# Fitting a helical minibinder to a VOC family protein

How can a pair of helices cover a surface that is greasy in one place, polar in the next and positively charged at its edge? This site, on a VOC family protein from Alphaproteobacteria, poses that problem. Its strands carry aromatic and aliphatic side chains beside histidines, a serine and an asparagine, while the adjoining loops present lysine and arginine.

Target sequence: MPQKAKTKAKKKSDERPPVAVGHVSLHVKDVPRASEFMQVLGLRPVFETPKFAVLELRGGTHLILNKSRKKITEGEVAPVDLMVDDVKIMREFCKKQKLKPSKITTGSVHSSFYVPGPDGWSIKITSSHATGLPV

Starting binder, 73 residues: GRLTLEELYDRLGEYGDREAGDFADEQIWMRRNPGEVSDEARADFQRRYDAFVEDYSTQLDDVWDRMDAEEAQ

Binder helix 1 runs across the target's polar His23, Ser25, His62 and Asn66 and its hydrophobic Val46, Phe47, Phe52 and Val54. Helix 2 shares those phenylalanines and reaches the target's Lys51 and Arg69.

All structures and outcomes here are computed predictions, untested by experiment. Each round makes its replacements in the current lead, the best design so far.

## The loop edge and the neighbouring strands

Round 1. What does M67F, on helix 2, do to the starting design?

Result: The modelled interface deteriorates, and methionine stays. Either side chain rests against target Arg69. With the ring present, binder Trp64 gains contact with target Ser68 but loses its backbone hydrogen bond to Arg69, possibly a poor exchange.

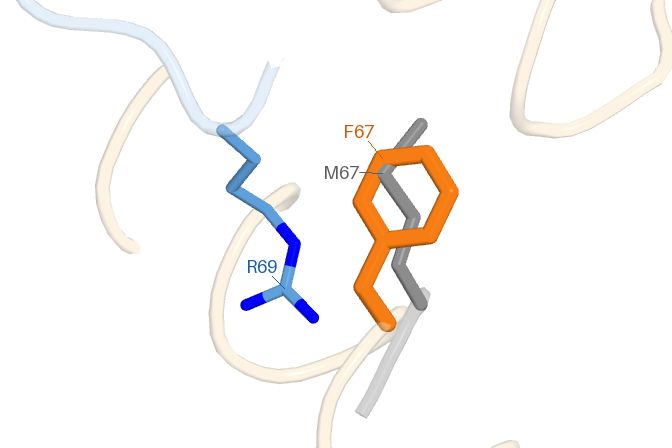
M67F beside target Arg69, with the old side chain gray, the new one orange and target residues blue. Throughout, dashed lines are the polar contacts of just the one model drawn; the description keeps to bonds found in a majority of the models.

Round 2. How does the design fare with G13L on helix 1 and S57A on helix 2?

Result: It comes out ahead in the prediction and becomes the current lead. Where Gly13 had no stable contact, Leu13 lies against target His27 and makes a backbone hydrogen bond to Asn66. Ala57 trades serine's hydrogen bond to target Lys51 for packing. Binder Asp17 gains a hydrogen bond to target His27, binder Val53 meets target Thr49, and binder Tyr56 leaves target Phe52 to hydrogen-bond with Asn66. Both replacements add nonpolar surface and generally favor helices, so either could be responsible.

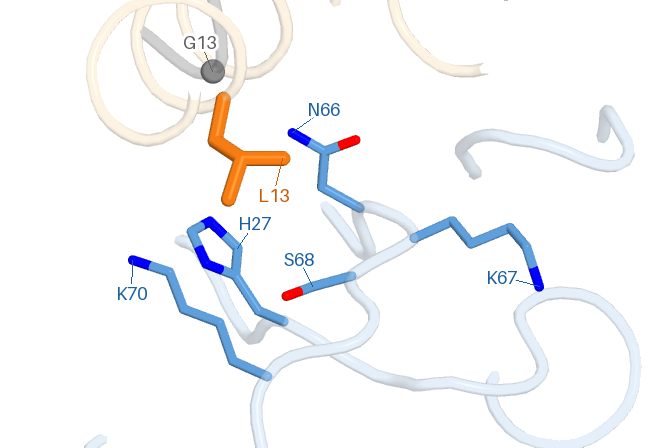
G13L among target His27, Asn66, Lys67, Ser68 and Lys70.

## The hydrophobic patch at target Val46 and Phe47

Round 3. What follows from A24P, within helix 1?

Result: The replacement is expected to reduce affinity and is dropped. Pro24 keeps alanine's contacts with target Phe47 and Val54 and adds Val46. However, binder Phe23 and Ile28 lose their packing on this patch, and binder Arg32 loses its salt bridge to target Glu56. Proline lacks a backbone NH and probably distorts the helix.

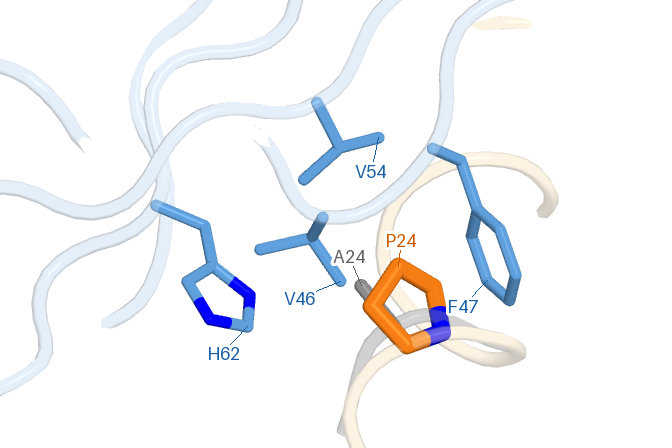
A24P with target Val46, Phe47, Val54 and His62.

Round 4. One helical turn along, what is the effect of Q27Y?

Result: The modelled interface improves, and Tyr27 joins Leu13 and Ala57 in the current lead. Just before this replacement, Gln27 touches only target Phe47, whereas tyrosine covers Val46 as well. A broad ring plausibly suits this nonpolar surface better than an amide does.

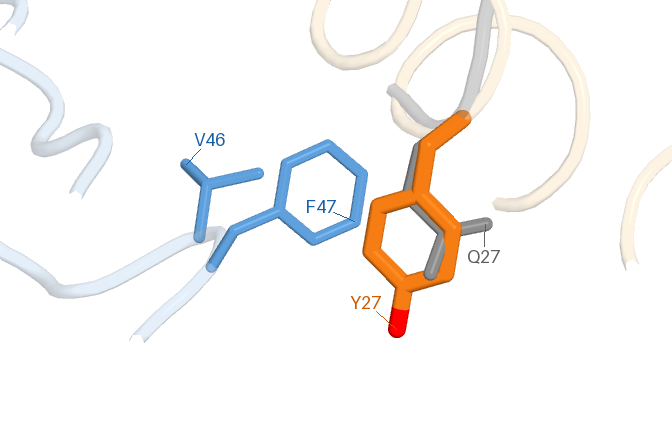
Q27Y beside target Val46 and Phe47.

## The basic loops

Round 5. What happens when helix 2 receives D62E and M67F together?

Result: The pair comes out behind in the prediction and is not kept. Neither acid at position 62 engages the target. Met67 has no lasting contact in the current lead, while Phe67 reaches target Arg69, as do binder Tyr9 and Glu71. Binder Trp64 exchanges target Lys51 for Ser68. Its contacts change in both Phe67 variants, which may explain the losses, though an effect of D62E cannot be excluded.

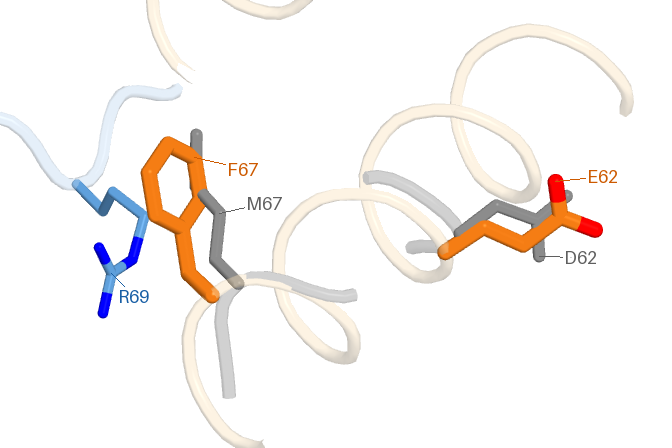
M67F and D62E, shown with target Arg69.

Round 6. Binder Leu60 sits against target Lys51. How does L60E fare?

Result: The modelled interface deteriorates sharply, so leucine stays. Glu60 does form a salt bridge with Lys51, but leucine's packing is gone and binder Trp64 also loses that lysine. Binder Tyr9 moves from target Lys70 to Arg69. Covering the hydrocarbon stem of Lys51 seems more valuable than adding an acid, especially as binder Asp61 already pairs with its charge.

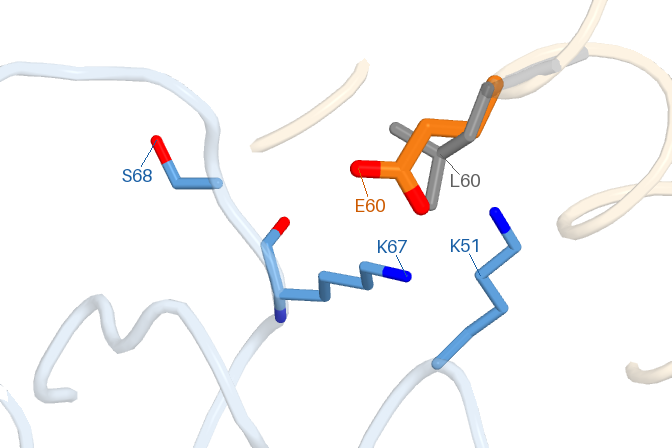
L60E with target Lys51, Lys67 and Ser68.

## Along helix 1

Round 7. What do D10S and F23I do together?

Result: They are expected to reduce affinity, and neither is retained. Ser10 only grazes target Lys70, with which Asp10 formed a salt bridge. Ile23 still meets target Phe47, but binder Tyr49 loses target Phe52. The cost could lie in the missing charge pair, the altered packing or both.

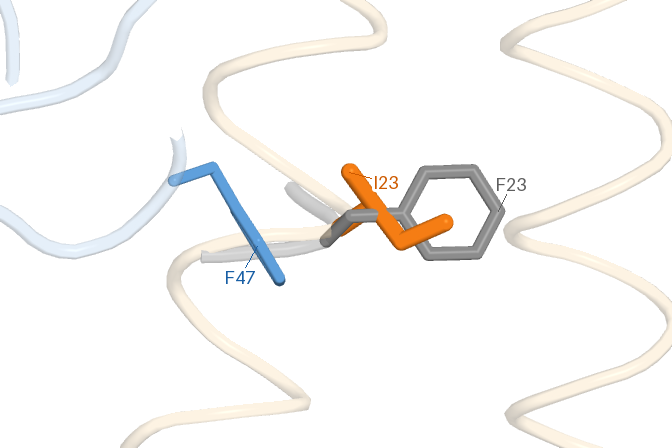
F23I beside target Phe47.

Round 8. What if F23I is paired with D17N?

Result: This variant falls far behind in the prediction. Asp17 hydrogen-bonds to target Ser25, His27 and Asn66, whereas Asn17 merely rests on Ile64. The binder shifts, its Ile23 loses target Phe47, and its Asp10 parts from target Lys70. The milder loss with F23I in round 7 suggests that the carboxylate, a strong hydrogen-bond acceptor, matters here, although D17N is not tested alone.

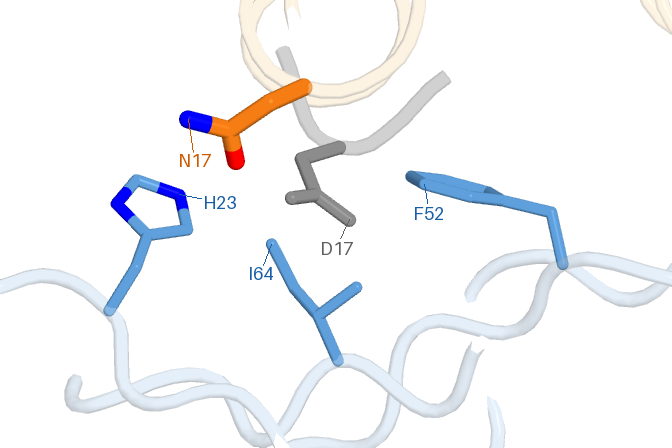
D17N with target His23, Phe52 and Ile64, the old binder laid onto the new pose.

Round 9. How does the interface respond to L8Q?

Result: The prediction is essentially unchanged, and the current lead keeps Leu8. Neither leucine nor glutamine makes sustained contact with the target, which probably explains the tolerance.

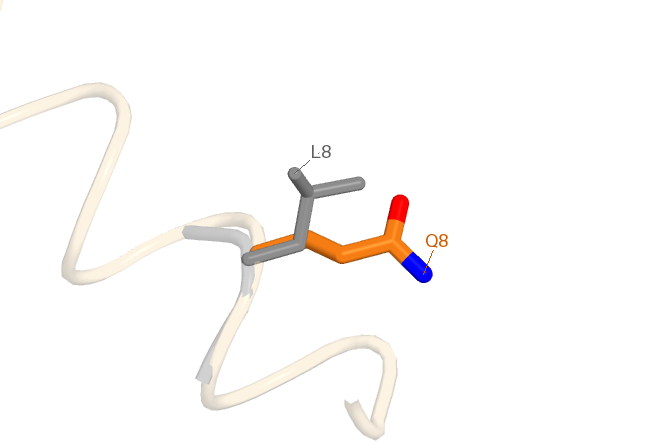
L8Q, with no target residue near enough to draw.

## From the charged rim to target Phe52 and Asn66

Round 10. What comes of combining D10S with D68Y, on helix 2?

Result: The modelled interface deteriorates severely, and the binder can no longer be placed reliably. In the current lead, Asp10 and Asp68 form salt bridges with target Lys70 and Arg69, respectively. Removing both acids plausibly undoes the charge match with this loop.

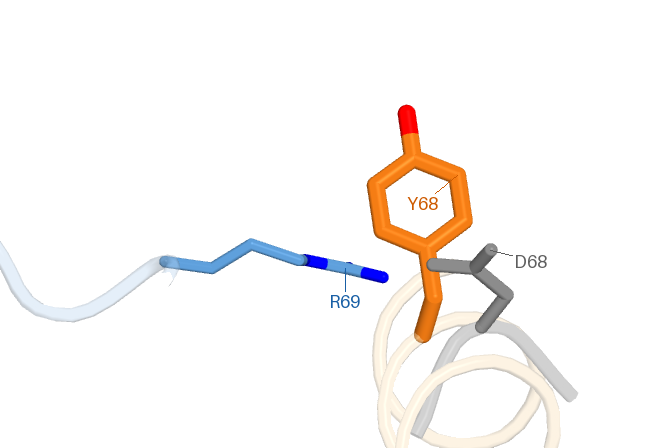
D68Y near target Arg69, the variant laid onto the earlier design's pose.

Round 11. Binder Ala20 touches target Phe52. What does A20Y do?

Result: It is expected to reduce affinity greatly, and alanine stays. No dependable binding arrangement emerges, so the new contacts are unknown. Tyrosine may simply be too large for the space between helix 1 and the strands.

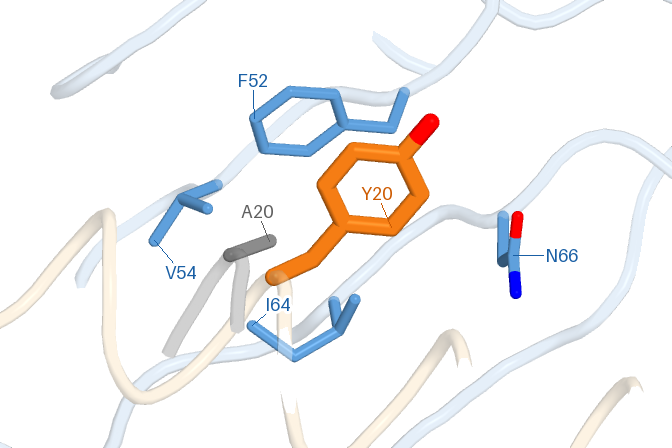
A20Y with target Phe52, Val54, Ile64 and Asn66.

Round 12. On helix 2, what is the effect of Y56T?

Result: The variant comes out far behind in the prediction, with its position on the target uncertain. Tyr56 both lies against target Asn66 and hydrogen-bonds to it. Threonine also has a hydroxyl, but is probably too short to do either job.

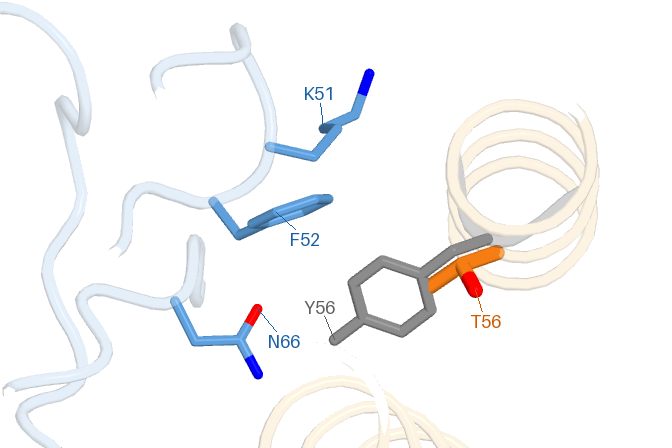
Y56T near target Lys51, Phe52 and Asn66, superimposed on the earlier design's pose.

## Where helix 1 crosses the histidines and their neighbours

Round 13. What happens with L13K?

Result: The modelled interface deteriorates markedly, and Leu13 remains. Lys13 still touches target His27 but loses the contact with Lys70 and the backbone hydrogen bond to Asn66. Binder Asp17 also loses its bond to His27, and binder Tyr9 its packing on Lys70. Repulsion between the new lysine and target Lys70 is a likely contributor.

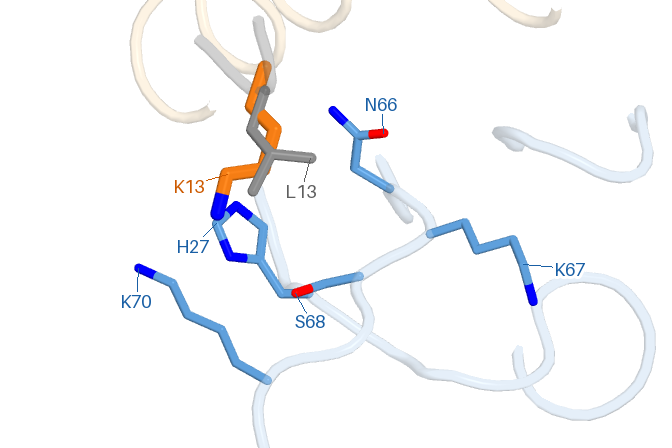
L13K among target His27, Asn66, Lys67, Ser68 and Lys70.

Round 14. How does the design fare with A24Y and, on helix 2, D61K?

Result: It lands far behind in the prediction, without a trustworthy placement. Tyrosine may crowd target Phe47 and Val54, where alanine fits, while D61K puts a like charge in place of the acid paired with target Lys51. Either could account for the loss.

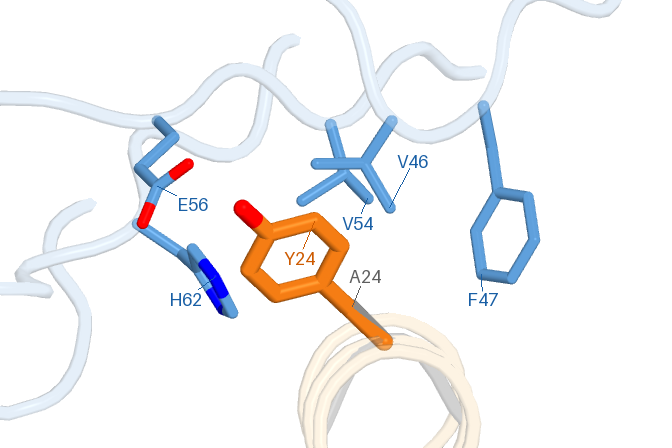
A24Y near target Val46, Phe47, Val54, Glu56 and His62, laid onto the earlier design's pose.

Round 15. What do L13H and A24I do together?

Result: A large drop in affinity is predicted, and the way the binder sits is left unresolved. Histidine may not reproduce leucine's nonpolar fit against target His27 and Lys70, and branched isoleucine may overfill alanine's space. Their effects cannot be separated.

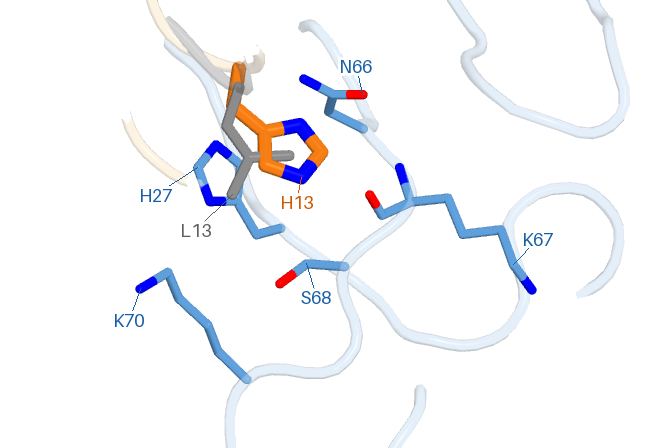
L13H near target His27, Asn66 and Lys70, superimposed on the earlier design's pose.

Round 16. What follows from D17S with A24E?

Result: The modelled interface deteriorates greatly. Glu24 keeps alanine's contacts, adds target Val46 and hydrogen-bonds to target His23 and His62. Ser17, however, retains only the bond to target Asn66, while binder Leu13 loses target His27 and binder Asp10 loses its salt bridge. The new bonds apparently cannot offset these losses, or the possible cost of burying a charge beside nonpolar residues.

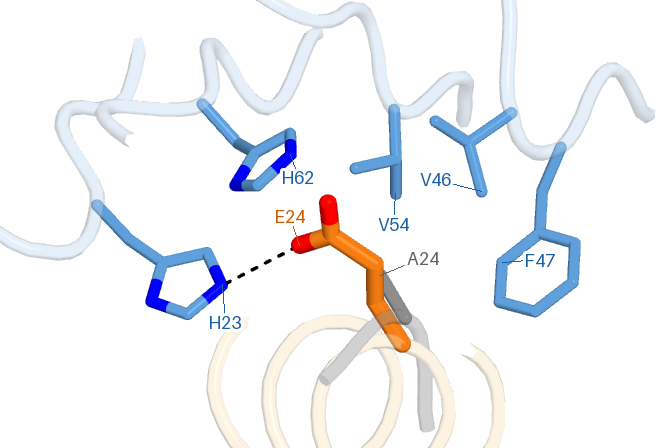
A24E with target His23, Val46, Phe47, Val54 and His62.

Round 17. What about G16A with A24D?

Result: The pair is expected to reduce affinity substantially. Position 16 only brushes target Asn66 with either residue. Asp24 hydrogen-bonds to target His23 and His62 but gives up Phe47, and binder Gly21 and Asp25 lose their bonds to His23. The new acid seems to compete for a histidine that already has partners, though G16A may also contribute.

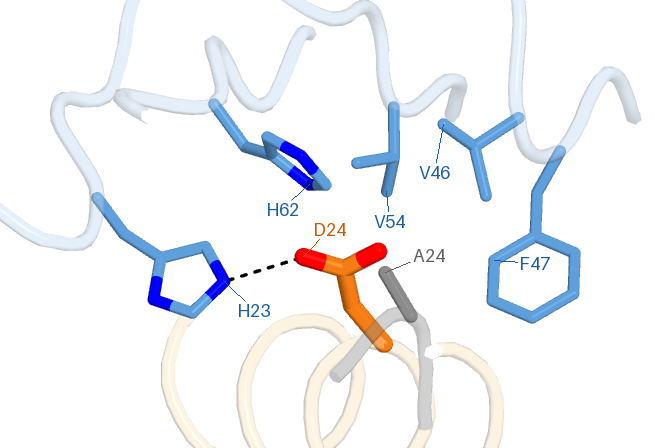
A24D with target His23, Val46, Phe47, Val54 and His62.

Round 18. How does the combination of L13S and A24E fare?

Result: It comes out far behind in the prediction, with no credible bound arrangement, and the current lead stands. Serine probably covers less of target His27 and Lys70 than leucine does, while glutamate brings bulk and charge toward target Phe47 and Val54. Neither can be blamed alone.

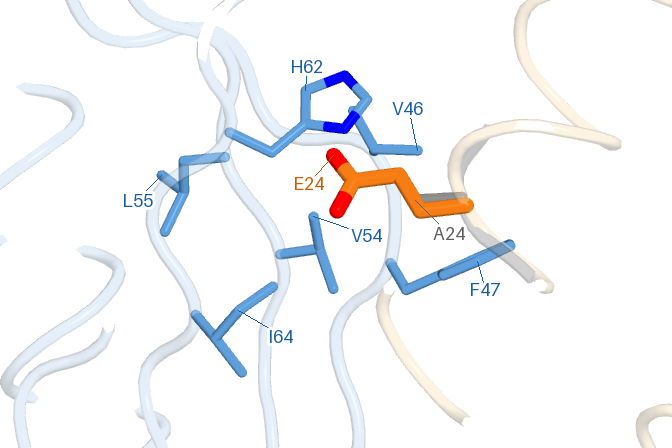
A24E near target Val46, Phe47, Val54, His62 and Ile64, laid onto the earlier design's pose.

## The whole interface

The best design is the lead from round 4, carrying G13L, Q27Y and S57A. It comes out far ahead of the start in the prediction, and its interface is modelled with confidence.

Final sequence: GRLTLEELYDRLLEYGDREAGDFADEYIWMRRNPGEVSDEARADFQRRYDAFVEDYATQLDDVWDRMDAEEAQ

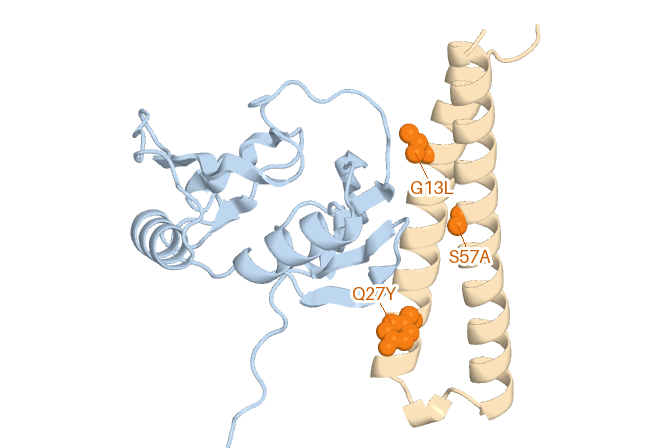
The final complex, with the target pale blue, the binder pale orange and side chains that differ from the start as orange spheres.

On helix 1, the predictions favor leucine at 13 against target His27 and Lys70, tyrosine at 27 over target Val46 and Phe47, and small alanines at 20 and 24. Binder Asp17 and Asp25 supply hydrogen bonds to the polar strand residues. On helix 2, the predictions favor the reach of Tyr56 toward target Asn66 and nonpolar cover for target Lys51, provided by Leu60 together with Ala57 and Trp64. Binder Asp10, Asp61 and Asp68 match the basic loops, although these acids, like Asp17, are replaced only alongside other changes.

The predictions disfavor a large ring at binder position 20, proline at 24, charge in the form of Lys13 or Glu60, and phenylalanine at 67. Every pair that includes a larger or acidic residue at 24 also falls far behind. An added salt bridge or hydrogen bond is best avoided here if it displaces existing packing or polar partners.